# Swapping side chains in a nanobody against a Telluribacter response regulator

Our target was a response regulator from Telluribacter, possibly just one domain of it.

Target sequence: MLNNVLVIDDDETSIFVTKHRIIKSGFAKNVLSFTYSHQAISYLEQLPSLTDAAPDMIFLDLNMPFMNGWKFLDLFTQHFLPRFPTTTVCILSSLIPSEEVKSTIPPYVIAFINKPLSTPDLEALINHENLESYFRSTSSNLQG

Starting nanobody, numbered sequentially along the chain: EVQLVESGGGLVQAGGSLRLSCVASGITGPLPHTAWYRQPPGNERDWVATIGRKLTQYADSVKGRFTVSRDNAKNTLYLQMNSLEPEDTATYYCWDKEYEIWGQGTLVTVSS

Predicted starting complex, target first:
Amino acid sequence: MLNNVLVIDDDETSIFVTKHRIIKSGFAKNVLSFTYSHQAISYLEQLPSLTDAAPDMIFLDLNMPFMNGWKFLDLFTQHFLPRFPTTTVCILSSLIPSEEVKSTIPPYVIAFINKPLSTPDLEALINHENLESYFRSTSSNLQG
Amino acid sequence: EVQLVESGGGLVQAGGSLRLSCVASGITGPLPHTAWYRQPPGNERDWVATIGRKLTQYADSVKGRFTVSRDNAKNTLYLQMNSLEPEDTATYYCWDKEYEIWGQGTLVTVSS
């Protein structure tokens, strides 16, 4: 189970659905949401480096007013990645970027999901190789 | 009790290479979220690289020169440092997210 998740999305209905499904599925213990990405930036600025309150995952909408998801990623890479080096991002958007655009995105963006966040989407994230350590392993180890 | 112990530091000429190790003890199983930091003399601790289960990330200043890896059977994390420069002189620390612990550090000195 992840400890802390942020949801950044200007659509309050999308936030409600996303938070509900995250909590109901047992994906995360704590979920914070922001309707403006600059509010999420202000929140992150106040956290100590390497704190256990740092997000394990951020669900990030791309199309938002004032500061869009792409600008958020630029700021995260420049200012927060050194302070929160294990944070991952899932892009949760109405339109998924092309494969060409995806190849230019930072490595900490580990998933791209169409809104709305579904139960199968969360099941896929639970089994994601970069997240599975937060959940019980489902594979047996072969002795080599 | 869980401990991290770095080793492999030393004096090296500019352009040389070193391989640092971070051995974890007192645990059962791999440490899936760890990072390397360095503290240059008289300065703050700087992020160098992150290693998750498969995800690796590097500071711009070390990209292409440094490589992180792990050996889960030995609970050991590695930092391979190539093309070393005097600016890489620092005490190098490993950090683990799950236990929120640091190693004691290993000193790397790069001479010009």

No affinity measurements underlie what follows; structures and outcomes alike are computed predictions.

## Trial 1: K54R, L55S, K97H

We began with K54R and L55S in the binder's CDR2, plus K97H in CDR3. K54 had formed a salt bridge with target E129, and K97 with target D56. L55 had rested against target P107 and Y108.

These swaps left the binder's predicted hold far looser than the starting design's. No reliable pose emerged, so we could not single out a cause.

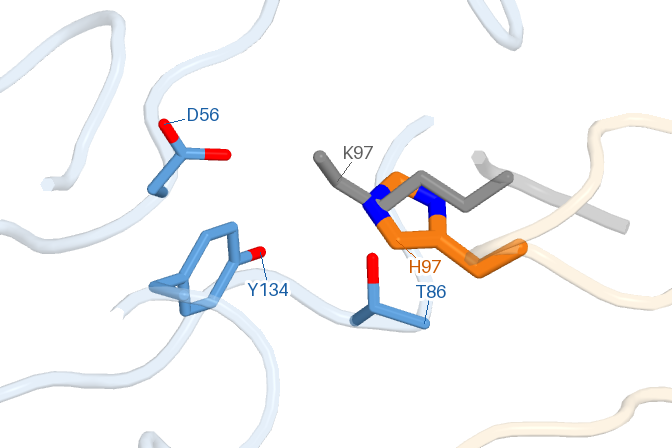
K97H near target D56, T86 and Y134, with the old side chain gray, the new one orange and target residues blue. Throughout, dashed lines are the polar contacts of just the one model drawn; only those that persist from model to model count as bonds in the text.

## Trial 2: T50I, L55P, Q57H

Back on the starting design came T50I, L55P and Q57H, all in CDR2. T50 had hydrogen-bonded to the backbone of target P85, L55's backbone had bonded to target N130, and Q57 had touched target L81 and Y108.

This variant was probably a far weaker binder, and its placement was uncertain. Isoleucine lacks threonine's hydroxyl and proline lacks a backbone NH, so lost hydrogen bonds may have contributed.

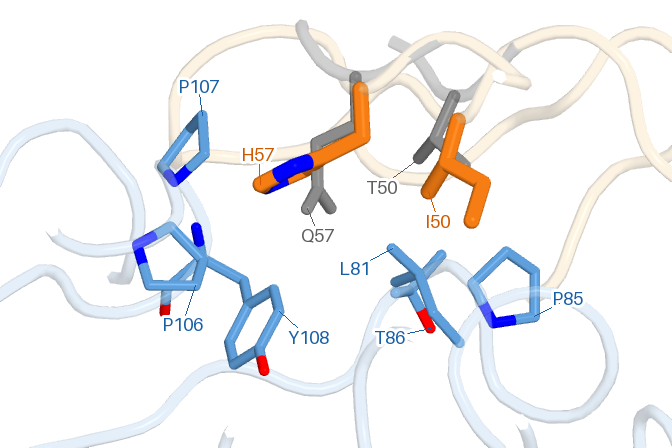
Q57H and T50I laid onto the earlier pose, near target L81, P85, T86, P107 and Y108.

## Trial 3: L55Y

Next, L55Y alone changed the binder leucine lying against target P107 and Y108.

In the model, it appeared to impair binding. There was no trustworthy pose to inspect, but the larger ring may have fitted poorly in leucine's place.

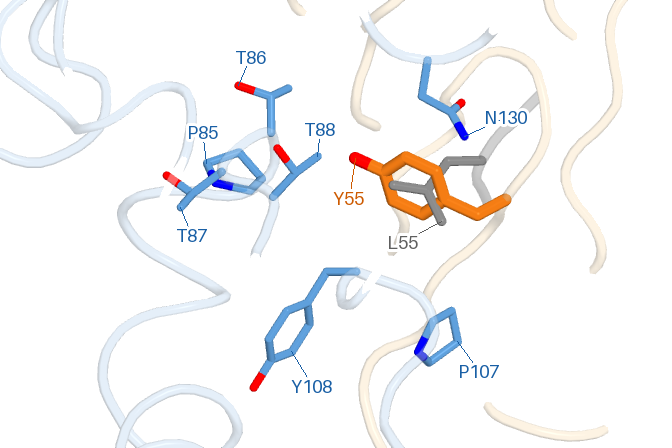
L55Y near target P107, Y108 and N130.

## Trial 4: H33R

H33R took us to CDR1, where the binder's histidine had leaned on target T86 and Y134.

With it applied, predicted binding was greatly enhanced, making this the best design so far. Arginine kept those contacts and added hydrogen bonds to target S133 and Y134, while binder A35 and Y37 now met target P85. Its reach and hydrogen-bond donors probably suited this polar end of a target helix.

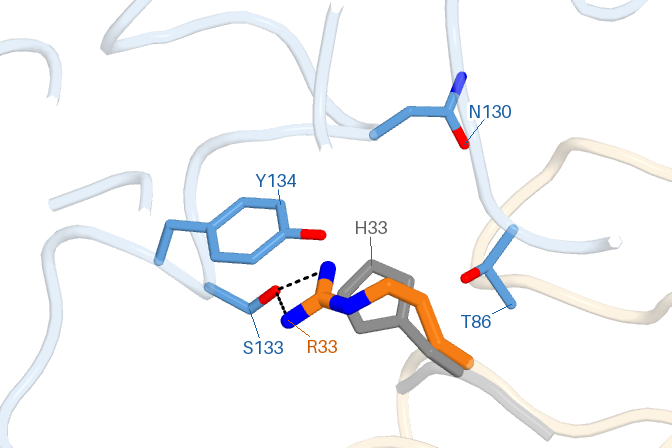
H33R near target T86, N130, S133 and Y134.

## Trial 5: K97S

Keeping R33, we came to K97S. This CDR3 lysine had paired with target D56 and touched T86.

Binding was predicted to weaken. Serine still touched T86, and binder W95 gained contact with target P85, but the salt bridge vanished. Losing that charge pair was the likely cost.

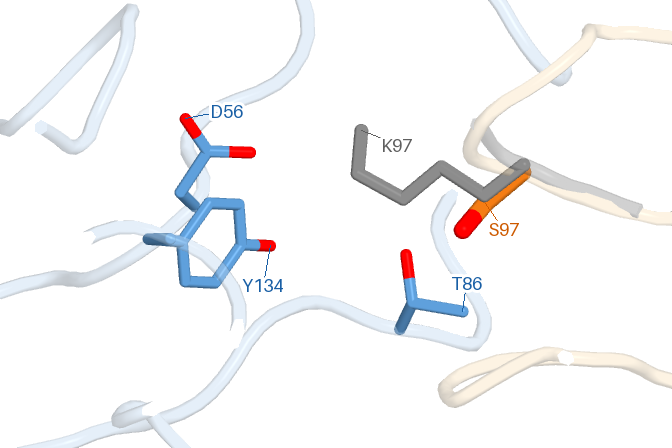
K97S near target D56, T86 and Y134.

## Trial 6: Q57V

Q57V replaced the CDR2 glutamine that had touched target L81 and Y108.

The binder ended up binding worse in the prediction. Valine met target P107 and Y108 but not L81, and fresh contacts from binder T50 and W95 did not compensate. Perhaps valine was too short.

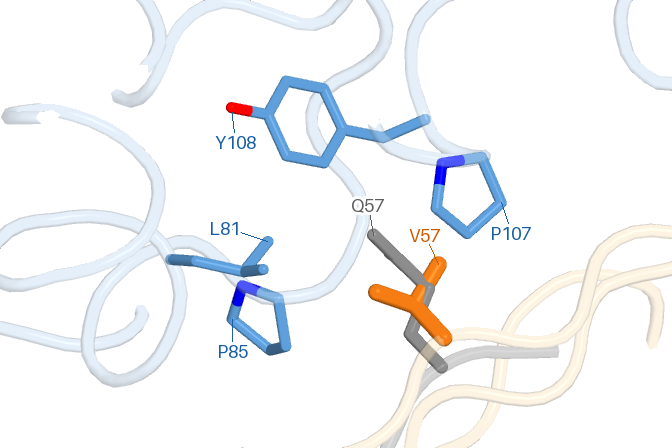
Q57V near target L81, P85, P107 and Y108.

## Trial 7: T28E, K97R, Y99I

Then came T28E in CDR1, with K97R and Y99I in CDR3. T28 had only grazed target G144, K97 had paired with target D56, and Y99 had made no lasting contact.

The swaps left the modelled hold far looser than that of the best design so far. Yet R97 kept the salt bridge and added hydrogen bonds to the backbone of target T51 and A54, while E28 and I99 had no steady partners. The contacts did not explain the drop.

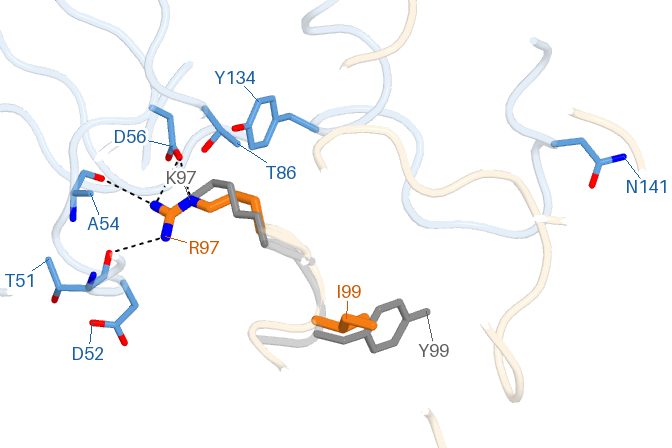
K97R and Y99I near target T51, D52, A54, D56 and T86.

## Trial 8: A35L

A35L enlarged a small CDR1 residue that had sat against target P85.

Versus the best design so far, this was probably the weaker binder. Leucine reached target P85 and T86, but the pose shifted. Binder R33 traded its bonds with target S133 and Y134 for bonds to the backbone of T86 and N130, and binder E98 paired with target R136. The extra bulk likely dislodged a favorable arrangement.

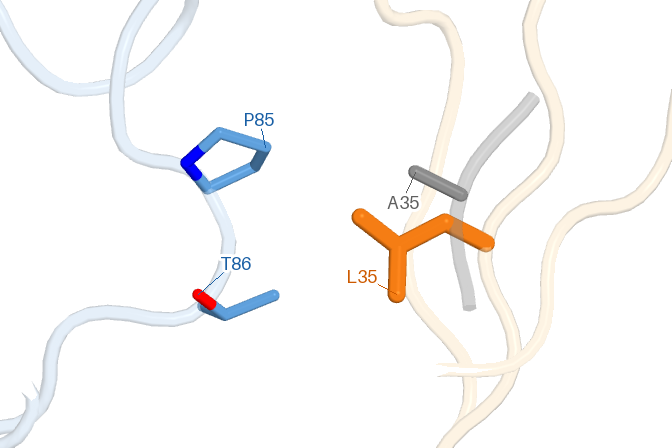
A35L near target P85 and T86.

## Trial 9: P30N, R53Y, W95I

P30N, R53Y and W95I changed one residue in each CDR. P30 had lacked a steady partner, R53 had formed a salt bridge with target E132, and W95 had lain against target L50.

As modelled, the combination appeared to impair binding severely, and gave no dependable pose. Shrinking the tryptophan may have cost hydrophobic contact, though nothing isolated that swap.

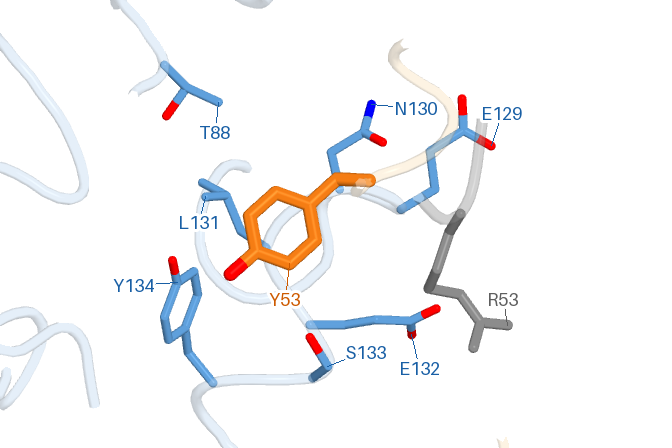
R53Y laid onto the earlier pose, near target E129, N130, E132 and S133.

## Trial 10: L55G

L55G removed the binder side chain that had touched target P107 and Y108.

With it applied, binding was presumably much reduced, and the binder could not be placed with confidence. Glycine offers almost no packing surface and can loosen a loop. Taken with the tyrosine result, this suggested that leucine's size and shape mattered.

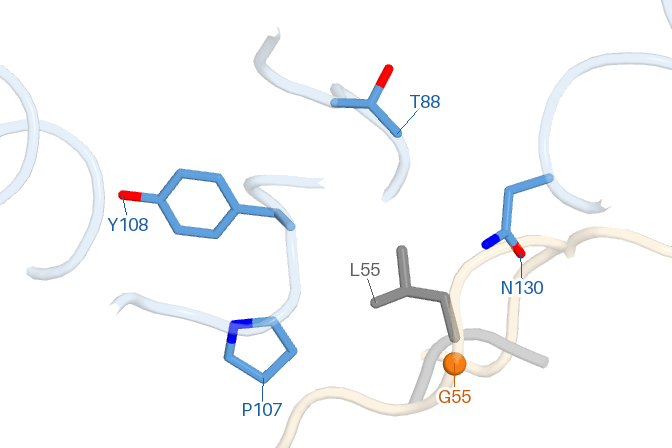
L55G laid onto the earlier pose, near target T88, P107, Y108 and N130.

## Trial 11: T28Y, G29E, R33K

T28Y, G29E and R33K all fell in CDR1. T28 had brushed target G144, G29 had made no stable contact, and R33 had hydrogen-bonded to target S133 and Y134.

Binding was expected to weaken sharply. Y28 met target L142, and E29 paired with target R136. K33 bonded to target Y134 and the N130 backbone but lost S133, and binder A35 left target P85. Lysine may have been a poor stand-in for arginine, though either companion swap could share the blame.

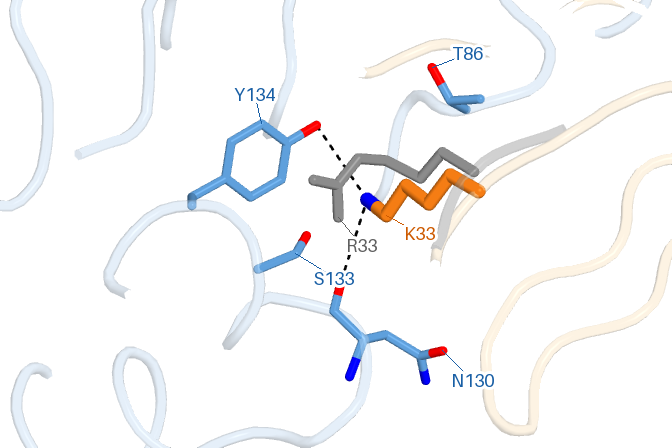
R33K near target T86, N130, S133 and Y134.

## Trial 12: Q57T

Q57T revisited the binder glutamine beside target L81 and Y108.

The binder ended up with worse predicted binding. Threonine touched only target P107. As with valine, a short, branched side chain seemed to cover too little of this patch.

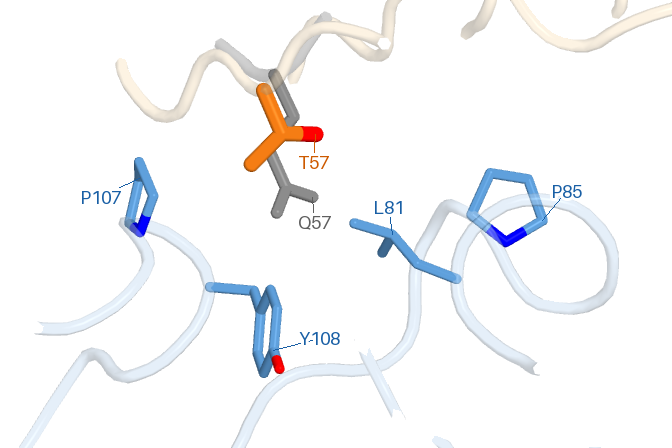
Q57T near target L81, P85, P107 and Y108.

## Trial 13: E100L

E100L changed a CDR3 glutamate that had sat close to another acid, target D52.

The swap left the predicted hold tighter, and this became the best design so far. Leucine settled against D52, and binder W95 gained contact with target P85. Relief of repulsion between like charges was the likely reason.

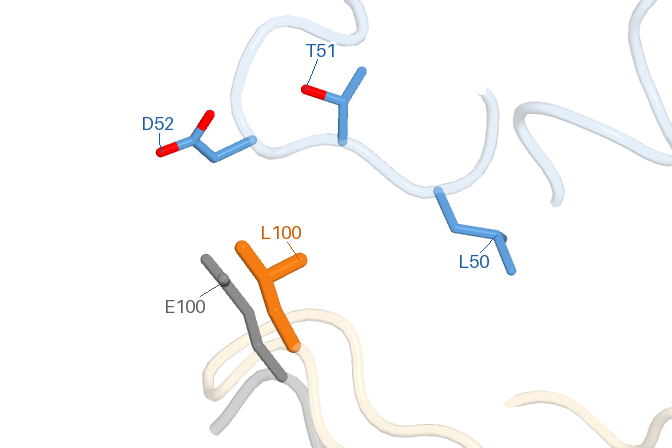
E100L near target L50, T51 and D52.

## Trial 14: L100Q

With R33 and L100 in place, L100Q made the binder residue touching target D52 polar but uncharged.

This variant was probably about as good a binder, and leucine stayed. Glutamine also rested against D52, suggesting that losing the negative charge had mattered more than gaining hydrophobicity.

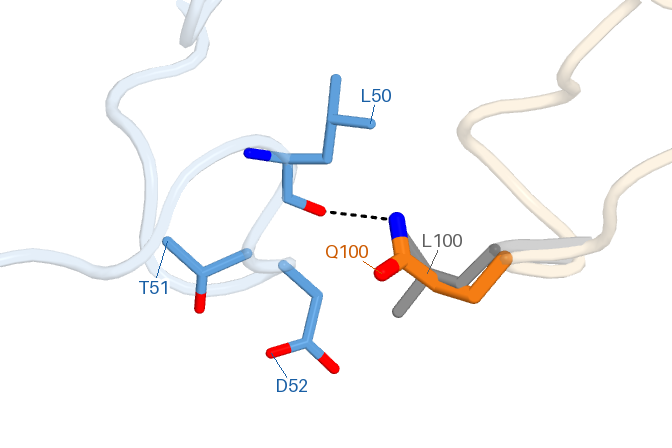
L100Q near target L50, T51 and D52.

## Trial 15: G52N, R53N, Q57I

G52N, R53N and Q57I came together in CDR2. G52 had lacked a steady contact. R53 had paired with target E132 but also sat near the positive target R136. Q57, by this stage, touched target P107 and Y108.

In the model, the trio appeared to enhance binding, giving a new best design so far. N52 hydrogen-bonded to the backbone of target T86, N53 bonded to target N130 and S133, and I57 kept glutamine's partners. Binder T50 gained target T86, while binder L55 traded contact with target Y108 for N130. Neutral hydrogen bonds and less repulsion may have outweighed the lost salt bridge, but no swap could be credited alone.

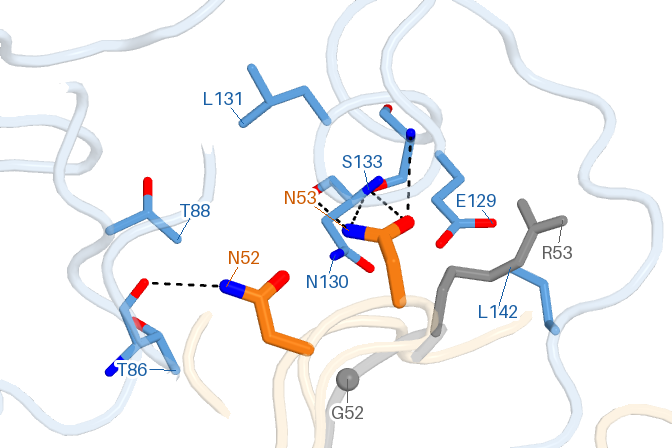
R53N and G52N near target T86, N130 and S133.

## Trial 16: L100M

On that design, L100M again changed the binder leucine against target D52.

Binding was presumably maintained, and leucine was kept. Methionine touched target T51 as well as D52, while binder N53 lost its bond to the target S133 backbone. Another uncharged residue seemed to serve equally well.

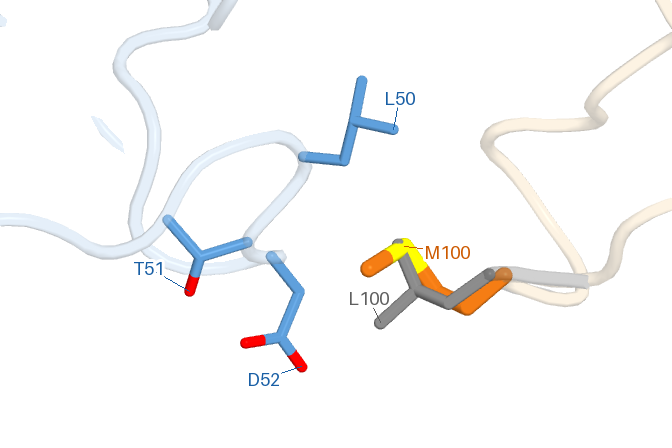
L100M near target L50, T51 and D52.

## What the predictions favor

The best design overall carried H33R, G52N, R53N, Q57I and E100L. It had a confidently modelled interface and was predicted to bind far better than the start.

Final sequence: EVQLVESGGGLVQAGGSLRLSCVASGITGPLPRTAWYRQPPGNERDWVATINNKLTIYADSVKGRFTVSRDNAKNTLYLQMNSLEPEDTATYYCWDKEYLIWGQGTLVTVSS

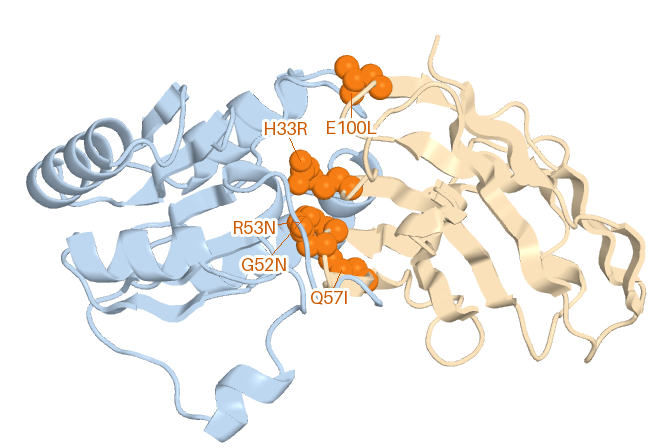
The final complex, with the target pale blue, the binder pale orange and side chains that differ from the start as orange spheres.

So what did this target want? The predictions favored arginine at binder position 33, bonding to target S133 and Y134, and a small alanine at 35 against target P85. Binder aromatics Y37, W47, W95 and W102 covered target L50, L81, P82 and P85, though none was tested alone.

In the binder's CDR2, the favored arrangement had T50, N52 and N53 hydrogen-bonding to the target backbone, K54 pairing with target E129, leucine at 55 and isoleucine at 57. The swaps at 52, 53 and 57 were supported only as a group. In CDR3, lysine at 97 looked worth keeping, although its bridge to target D56 was not among the final model's contacts, and position 100 accepted every uncharged residue tried.

The predictions argued against an acid facing target D52 and, on the binder, against extra bulk at 35, glycine or tyrosine at 55, valine or threonine at 57, and serine at 97.